# Mutating a minibinder against a 14-3-3 domain-containing protein

A tyrosine sat in the middle of this mostly helical site on a eukaryotic 14-3-3 domain-containing protein, among nonpolar side chains, lysines and arginines. All structures and outcomes here were predicted, and none was checked by experiment.

Target sequence: MTSREDLVYLSKLAEQSERYEEMVQYMKQVAEMGTELSVEERNLISVAYKNVVGSRRASWRIISSLEQKEQAKGNTQRVELIKTLLLNSC

Starting 65-residue minibinder: PLSKKDLEGIAEAFVENYPGDARSEEGRADLREALSMTLSDNSGDTPELRAAVMAHLDRLMDAAQ

Predicted starting complex, target first:
């Protein structure tokens, strides 16, 4: 299977390609190995989770903005669809 | 599974590398949610561990300059 060193390398490739969900998955595997994390590994974990959370919060803000626009247009059916999307974003 | 020491180190990295103002309401929310997700993914997560690590994060955010 994938070594610790390979997982760290894959996480760096994921970072460079902005594939932060994958980056989280690689660093979770490193964390499961049960040895003390290096400074580099701690930083990679922080980058991965920060970006996943940041992306989800940014997506929420975009969708909320779209809800306000559809409400202003009087498109109540679309507003209801957007509200359903926001409630199911788990 | 990640130890308390590892999780505290990760919290330190979150604050140290946060590009915005870690003391703002938005910064605190971002950092708390990121650490919460990290804790949820940790197979050893317990209410006691979570409380201790979140308290450490709170101290770090309060001290950020």
């Amino acid at each position: 299977m994938t070594s610790r060193e390979d997982l760290v390398y894959l996480s760096k490739l994921a970072e460079q390609s902005e594939r932060y969900e994958e980056m989280v998955q690689y660093m979770k595997q490193v964390a499961e190995m049960g040895t003390e994390l290096s400074v580099e590994e701690r930083n990679l974990i922080s980058v991965a989770y920060k970006n996943v959370v940041g992306s989800r919060r940014a997506s929420w803000r975009i969708i909320s903005s779209l809800e306000q626009k559809e409400q202003a247009k009087g498109n109540t059916q679309r507003v209801e669809l957007i509200k359903t999307l926001l409630l199911n974003s788990c | 599974p990640l130890s308390k020491k590892d999780l505290e180190g990760i919290a330190e990295a979150f604050v140290e590398n946060y590009p915005g103002d870690a003391r703002s309401e938005e910064g605190r929310a971002d950092l708390r949610e990121a650490l919460s997700m990290t804790l949820s993914d940790n197979s050893g997560d317990t209410p006691e561990l979570r409380a201790a690590v979140m308290a450490h994060l709170d101290r770090l955010m309060d001290a950020a300059q």

The binder's first helix ran from target Leu37 to that tyrosine, Tyr49, while its third helix offered acidic side chains to target Lys28, Arg57 and Arg61. Each mutant was built on and compared with the current lead, initially the starting design.

## Pro1 to Thr, Ala13 to Asp, Ala29 to Glu and Asp41 to Ile

Against the target, this mutant was predicted to perform far worse than the current lead. Binder Asp41 had formed a salt bridge with target Lys28 and a hydrogen bond with target Tyr49, neither possible for an isoleucine side chain. The other replaced residues had only grazed the target. That made position 41 the main suspect, though no reliable pose emerged.

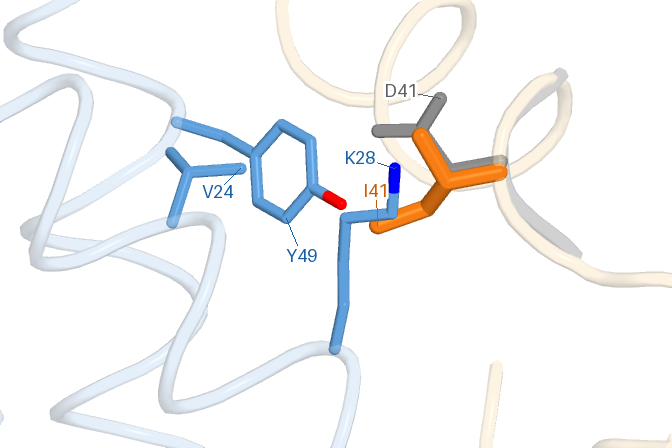
Asp41 to Ile laid onto the earlier pose, with the old side chain gray, the new one orange and target Val24, Lys28 and Tyr49 blue. Throughout, dashed lines are the polar contacts of just the one model drawn; only those that persist from model to model count as bonds in the text.

## Ile10 to Leu and Glu33 to Arg

In this mutant, predicted binding was weaker than in the current lead, and the pose was uncertain. Binder Ile10 had rested against target Leu37, Arg42 and Ile45, while binder Glu33 paired with target Arg57. Reversing that charge may have caused repulsion, but its effect was not separated from the leucine's.

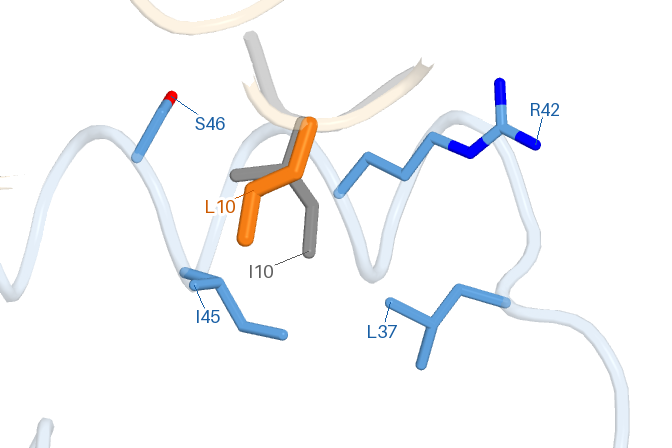
Ile10 to Leu beside target Leu37, Arg42, Ile45 and Ser46.

## Leu2 to Ile and Phe14 to Val

The binder with these mutations was expected to bind less avidly than the current lead. Its Leu2 had touched target Ala31 and Leu37, and its Phe14 had covered target Ser46 and Tyr49. Both replacements branch close to the backbone and may have fitted poorly, though the mutant could not be placed reliably.

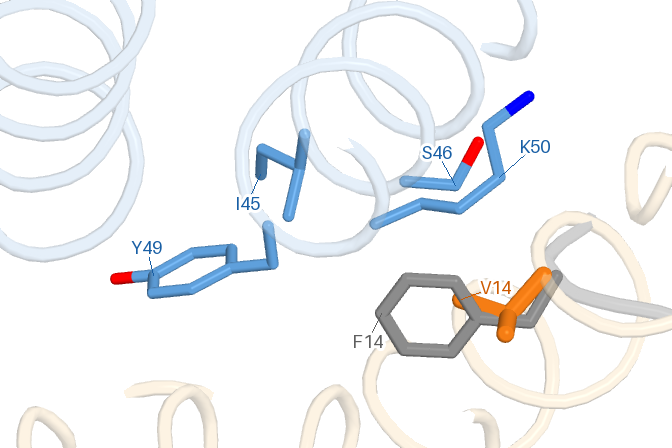
Phe14 to Val near target Ile45, Ser46, Tyr49 and Lys50.

## Leu2 to Val and Asp6 to Gln

This mutant performed worse than the current lead in the predictions. Valine shortened the binder loop's reach toward target Ala31 and Leu37, and glutamine removed the charge that had paired with target Arg42. Without a dependable pose or separate mutants, the cause remained open.

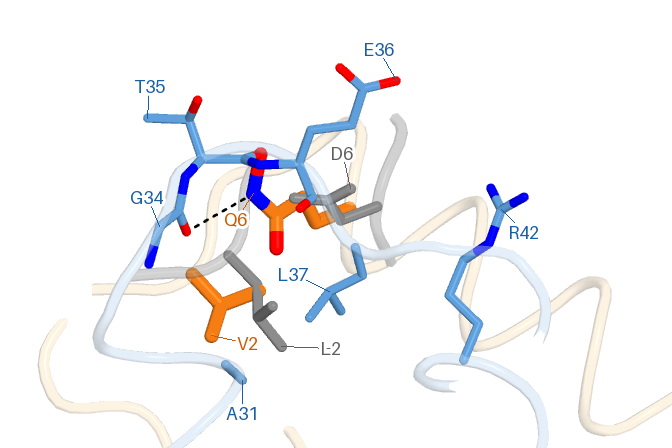
Leu2 to Val and Asp6 to Gln near target Ala31, Leu37 and Arg42.

## Gly9 to Tyr

With Gly9 to Tyr, computed binding was weaker than in the current lead. This glycine in the binder's first helix had only brushed target Arg42. A bulky ring may have lacked room there, although no trustworthy pose was available to show a clash.

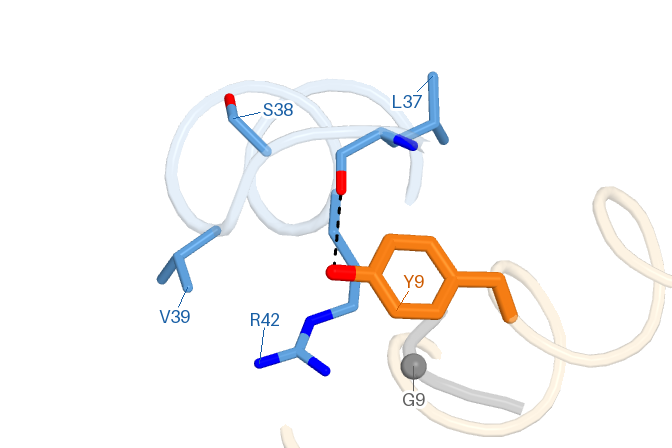
Gly9 to Tyr beside target Leu37, Ser38, Val39 and Arg42.

## Ala13 to Gln, Phe14 to Thr, Asp30 to Ile and Ala34 to Phe

This binder was expected to bind less avidly than the current lead, and its placement was unresolved. It gave up Asp30's salt bridge to target Arg57 and the Phe14 ring beside target Tyr49. It also enlarged two alanines, including Ala34 against target Val53, so lost attraction and crowding were both plausible.

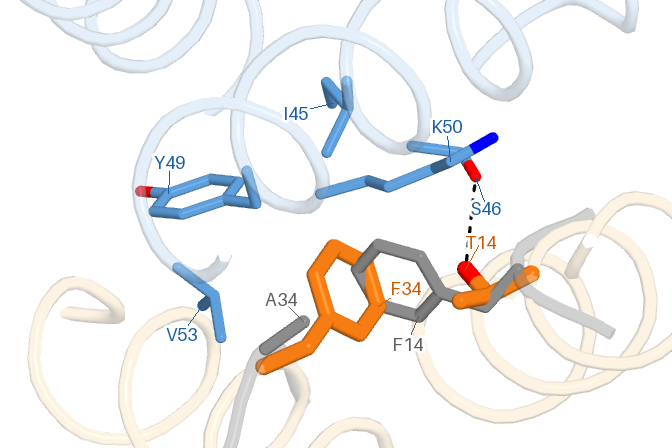
Ala34 to Phe and Phe14 to Thr near target Ser46, Tyr49 and Val53.

## Ala29 to Glu and Asn42 to Leu

Against the target, this mutant was predicted to perform far better than the current lead. In the binder's third helix, Asn42 had made no lasting contact, whereas Leu42 nestled against target Lys28, Ala31, Ile45 and Tyr49. Binder Glu29, like the alanine, only skimmed target Arg57, and binder Asp41 lost its salt bridge to target Lys28.

New nonpolar packing was the likelier explanation, though neither mutation was tried alone. Both were carried forward.

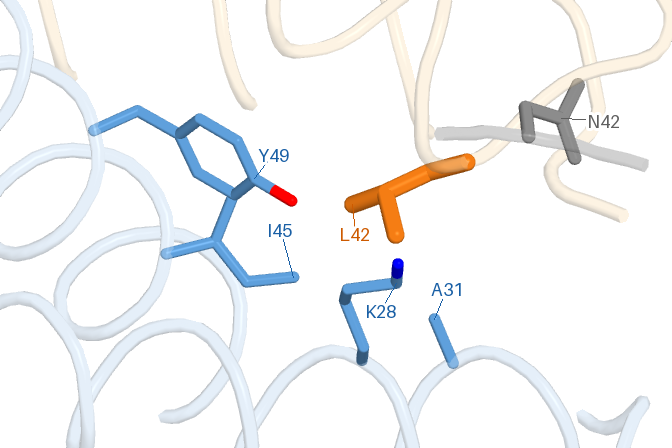
Asn42 to Leu among target Lys28, Ala31, Ile45 and Tyr49.

## Pro1 to Ala, Asp6 to Glu, Glu26 to Pro and Met37 to Tyr

In this mutant, modelled binding was far weaker than in the current lead. Binder Glu6 kept the hydrogen bond to target Leu37's backbone but lost the salt bridge to target Arg42, and binder Tyr37 lacked methionine's contact with target Val52. Binder positions 1 and 26 made little or no contact either way, although proline could have disturbed the third helix. No single cause was established.

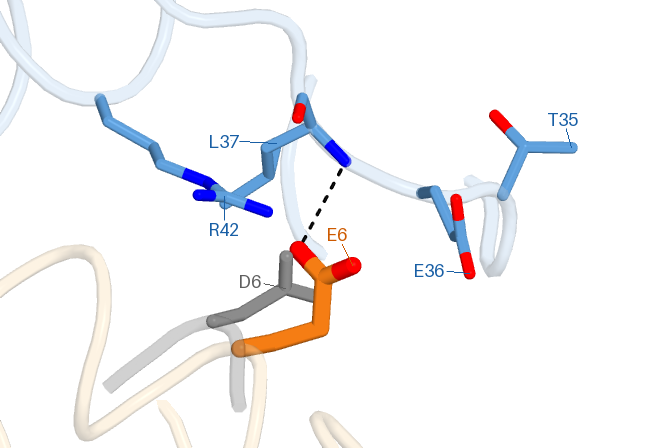
Asp6 to Glu beside target Thr35, Glu36, Leu37 and Arg42.

## Met37 to Val

The binder with Met37 to Val was expected to bind about as avidly as the current lead. Valine still met target Tyr49 and Val53 but no longer reached Val52. New contacts, from binder Asn17 to target Ser46 and binder Thr38 to target Tyr49, may have compensated. Methionine stayed.

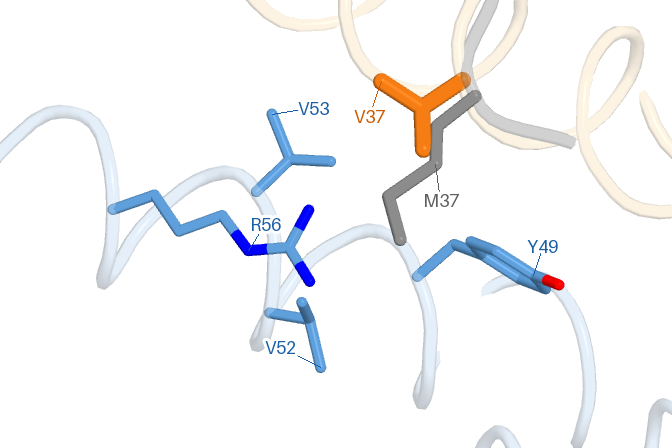
Met37 to Val facing target Tyr49, Val52, Val53 and Arg56.

## Asp6 to Leu

The Asp6 to Leu mutant performed better than the current lead in the predictions. Aspartate had hydrogen-bonded to target Leu37's backbone and paired with target Arg42. Leucine gave up both interactions and lay against Glu36 and Leu37 in the target's loop. Elsewhere, binder Asn17 gained a hydrogen bond to target Ser46, and binder Tyr18 met target Lys50.

A charged group must shed water to enter an interface, and aspartate's bonds may not have repaid that cost. Leu6 was carried forward.

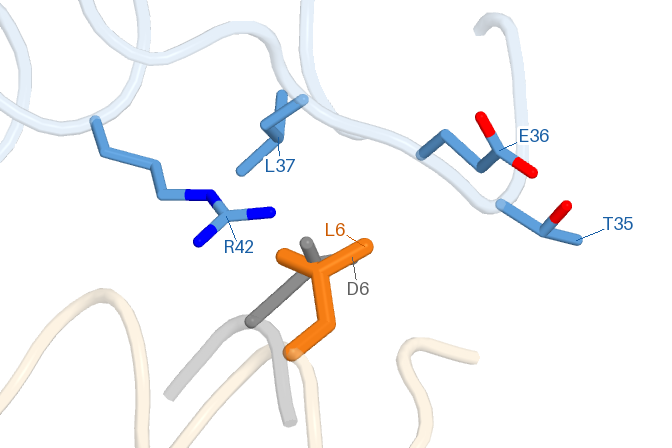
Asp6 to Leu beside target Thr35, Glu36, Leu37 and Arg42.

## Phe14 to Leu

With Phe14 to Leu, predicted binding was far weaker than in the current lead. The ring had spanned target Ser46, Tyr49 and Lys50, and the mutant had no convincing pose. With the surrounding binder residues unchanged, leucine apparently could not replace that broad contact.

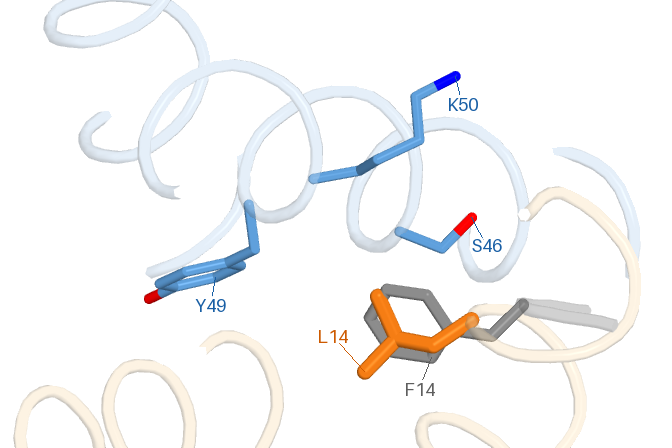
Phe14 to Leu facing target Ser46, Tyr49 and Lys50.

## Phe14 to Leu and Thr38 to Ile

The binder with this pair was expected to bind far less avidly than the current lead. Its Leu14 reached only target Ser46, while its Ile38 touched target Tyr49 as threonine had. Binder Asp21 lost a salt bridge to target Lys50, and binder Leu31 also parted from that lysine. Isoleucine did not appear to make up for the missing ring.

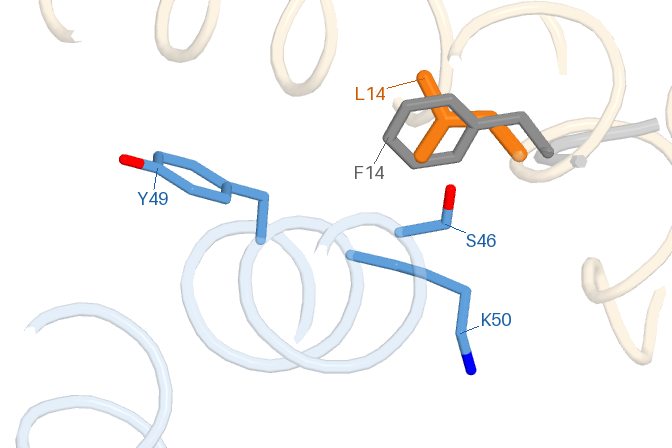
Phe14 to Leu with target Ser46, Tyr49 and Lys50.

## Tyr18 to Phe and Glu33 to His

Against the target, this mutant was predicted to perform on par with the current lead. Phe18, in a binder loop, kept tyrosine's contacts with target Val47 and Lys50, suggesting that the hydroxyl mattered little. Binder His33 stayed against target Val53 but lost the salt bridge to target Arg57. Neither mutation was kept.

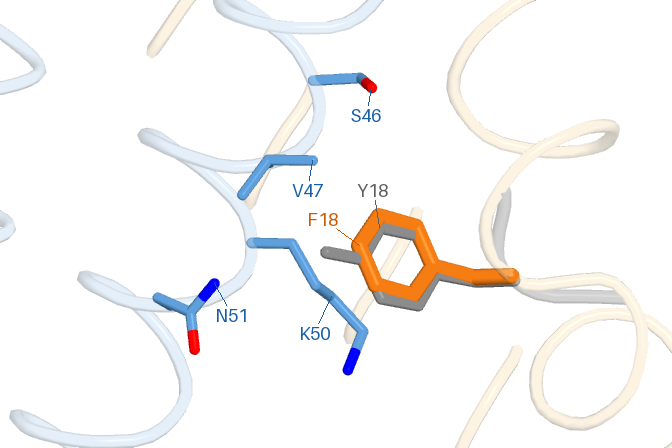
Tyr18 to Phe near target Ser46, Val47, Lys50 and Asn51.

## Thr38 to Ile

With Thr38 to Ile alone, computed binding was about as strong as in the current lead. Both side chains, similarly branched, leaned on target Tyr49 from the binder's third helix. The position seemed to tolerate either polarity, and threonine stayed.

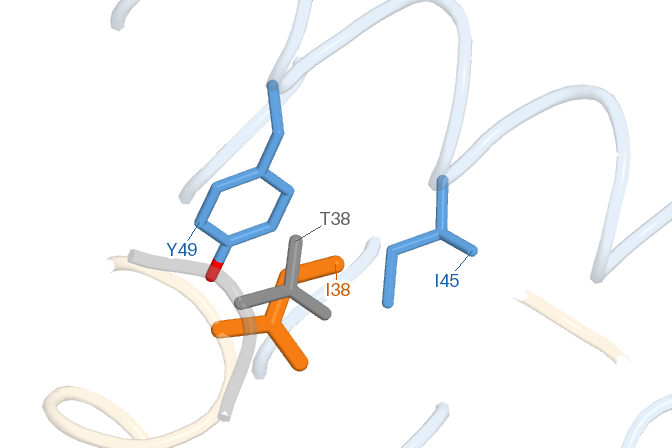
Thr38 to Ile beside target Ile45 and Tyr49.

## Leu6 to Asp, Phe14 to Leu, Thr38 to Ile and Leu42 to Asn

This binder was expected to bind less avidly than the current lead. Its Asp6 recovered the polar bonds to target Leu37 and Arg42, and its Ile38 reached target Ile45. However, binder Asn42 let go of target Lys28 and Ala31, and binder Leu14 met only target Ser46. The contacts did not clearly explain why the setback was milder than with just Leu14 and Ile38.

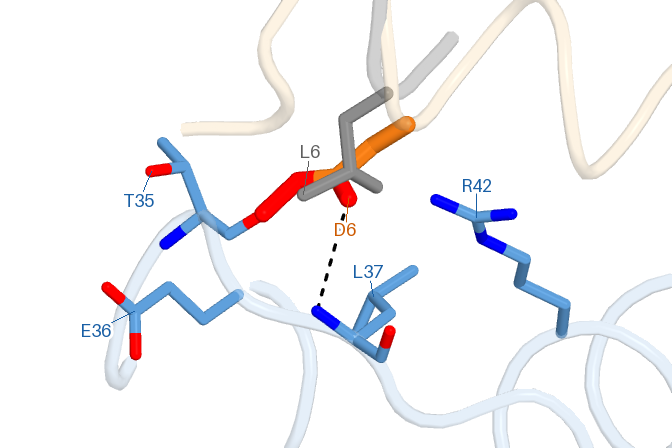
Leu6 to Asp beside target Thr35, Glu36, Leu37 and Arg42.

## Phe14 to Asn and Ala34 to Arg

This mutant performed far worse than the current lead in the predictions. Binder Asn14 offered a hydrogen bond to target Ser46 in place of the ring's broad packing, and binder Arg34 kept contact with target Val53 but not Tyr49. The pose shifted, and binder Tyr18 and Asp21 lost interactions with target Lys50. Reduced packing and added positive charge near a basic surface could both have contributed.

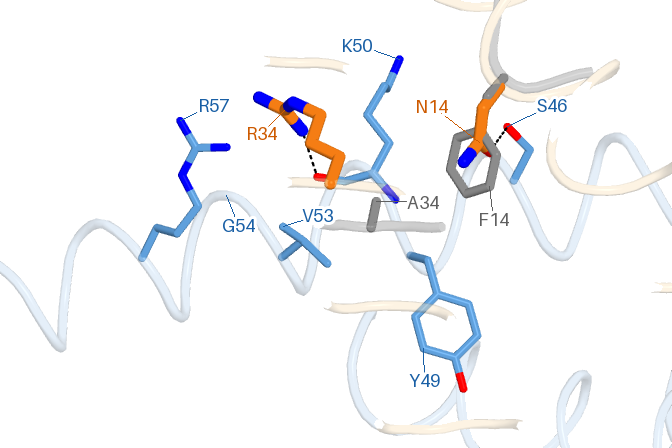
Phe14 to Asn and Ala34 to Arg near target Ser46, Tyr49, Lys50, Val53 and Arg57.

## Ala13 to Thr, Phe14 to Leu, Asn17 to Leu and Thr38 to Ile

In this mutant, predicted binding was stronger than in the current lead. Binder Thr13 touched target Asn43, where alanine had touched target Arg42. Binder Leu17 gave up asparagine's hydrogen bonds to target Asn43 and Ser46 and made only glancing contact. Binder Leu14 again met only target Ser46, while binder Ile38 covered target Ile45 and Tyr49.

Leu14 and Ile38 had fared far worse on the same lead, so adding Thr13 and Leu17 made the difference, though their separate shares were unknown. They may have helped the first helix settle around the smaller Leu14, but the contacts gave no clear explanation. All four mutations were kept.

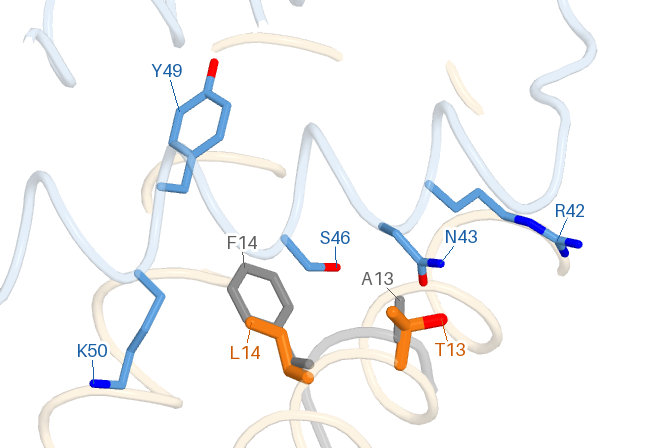
Phe14 to Leu and Ala13 to Thr near target Arg42, Asn43, Ser46, Tyr49 and Lys50.

## The resulting design

That mutant was the best overall, with a confidently modelled interface and far better predicted binding than the start. It carried Asp6 to Leu, Ala13 to Thr, Phe14 to Leu, Asn17 to Leu, Ala29 to Glu, Thr38 to Ile and Asn42 to Leu.

Final sequence: PLSKKLLEGIAETLVELYPGDARSEEGREDLREALSMILSDLSGDTPELRAAVMAHLDRLMDAAQ

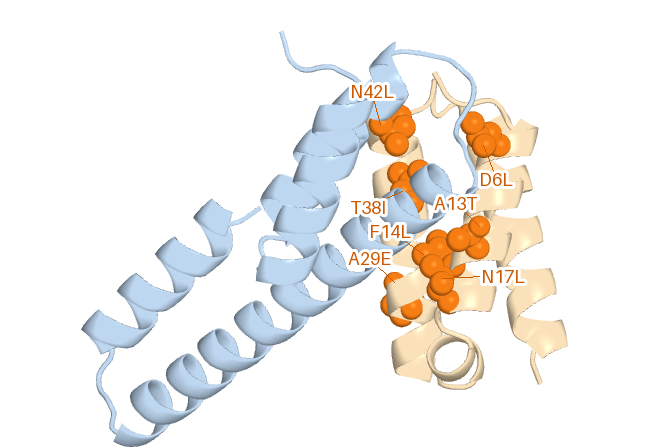
The final complex, with the target pale blue, the binder pale orange and side chains that differ from the start as orange spheres.

## What this target wanted from a binder

The predictions favored leucine at binder position 6, against target Leu37, and probably at position 42, against target Lys28 and Ala31. Nonpolar binder residues Ala34, Met37 and Ile38 surrounded target Tyr49, with valine tolerated at 37 and threonine at 38 in earlier leads. Binder position 14 depended on its neighbors: phenylalanine was favored alongside Ala13 and Asn17, while leucine succeeded only in the company of Thr13, Leu17 and Ile38.

Around this packing, the favored design set acids against the target's basic residues: binder Asp21 with Lys50, Glu26 with Arg61, Asp30 and Glu33 with Arg57, and Asp41 with Lys28. Not every salt bridge was needed, as those from binder positions 6 and 33 were lost without a net predicted penalty.

The predictions argued against tyrosine at binder position 9 and against shrinking Phe14 on its own. Less certainly, because those mutations came in groups, they disfavored arginine at 33 or 34, isoleucine in place of the acids at 30 or 41, and valine or isoleucine in place of Leu2.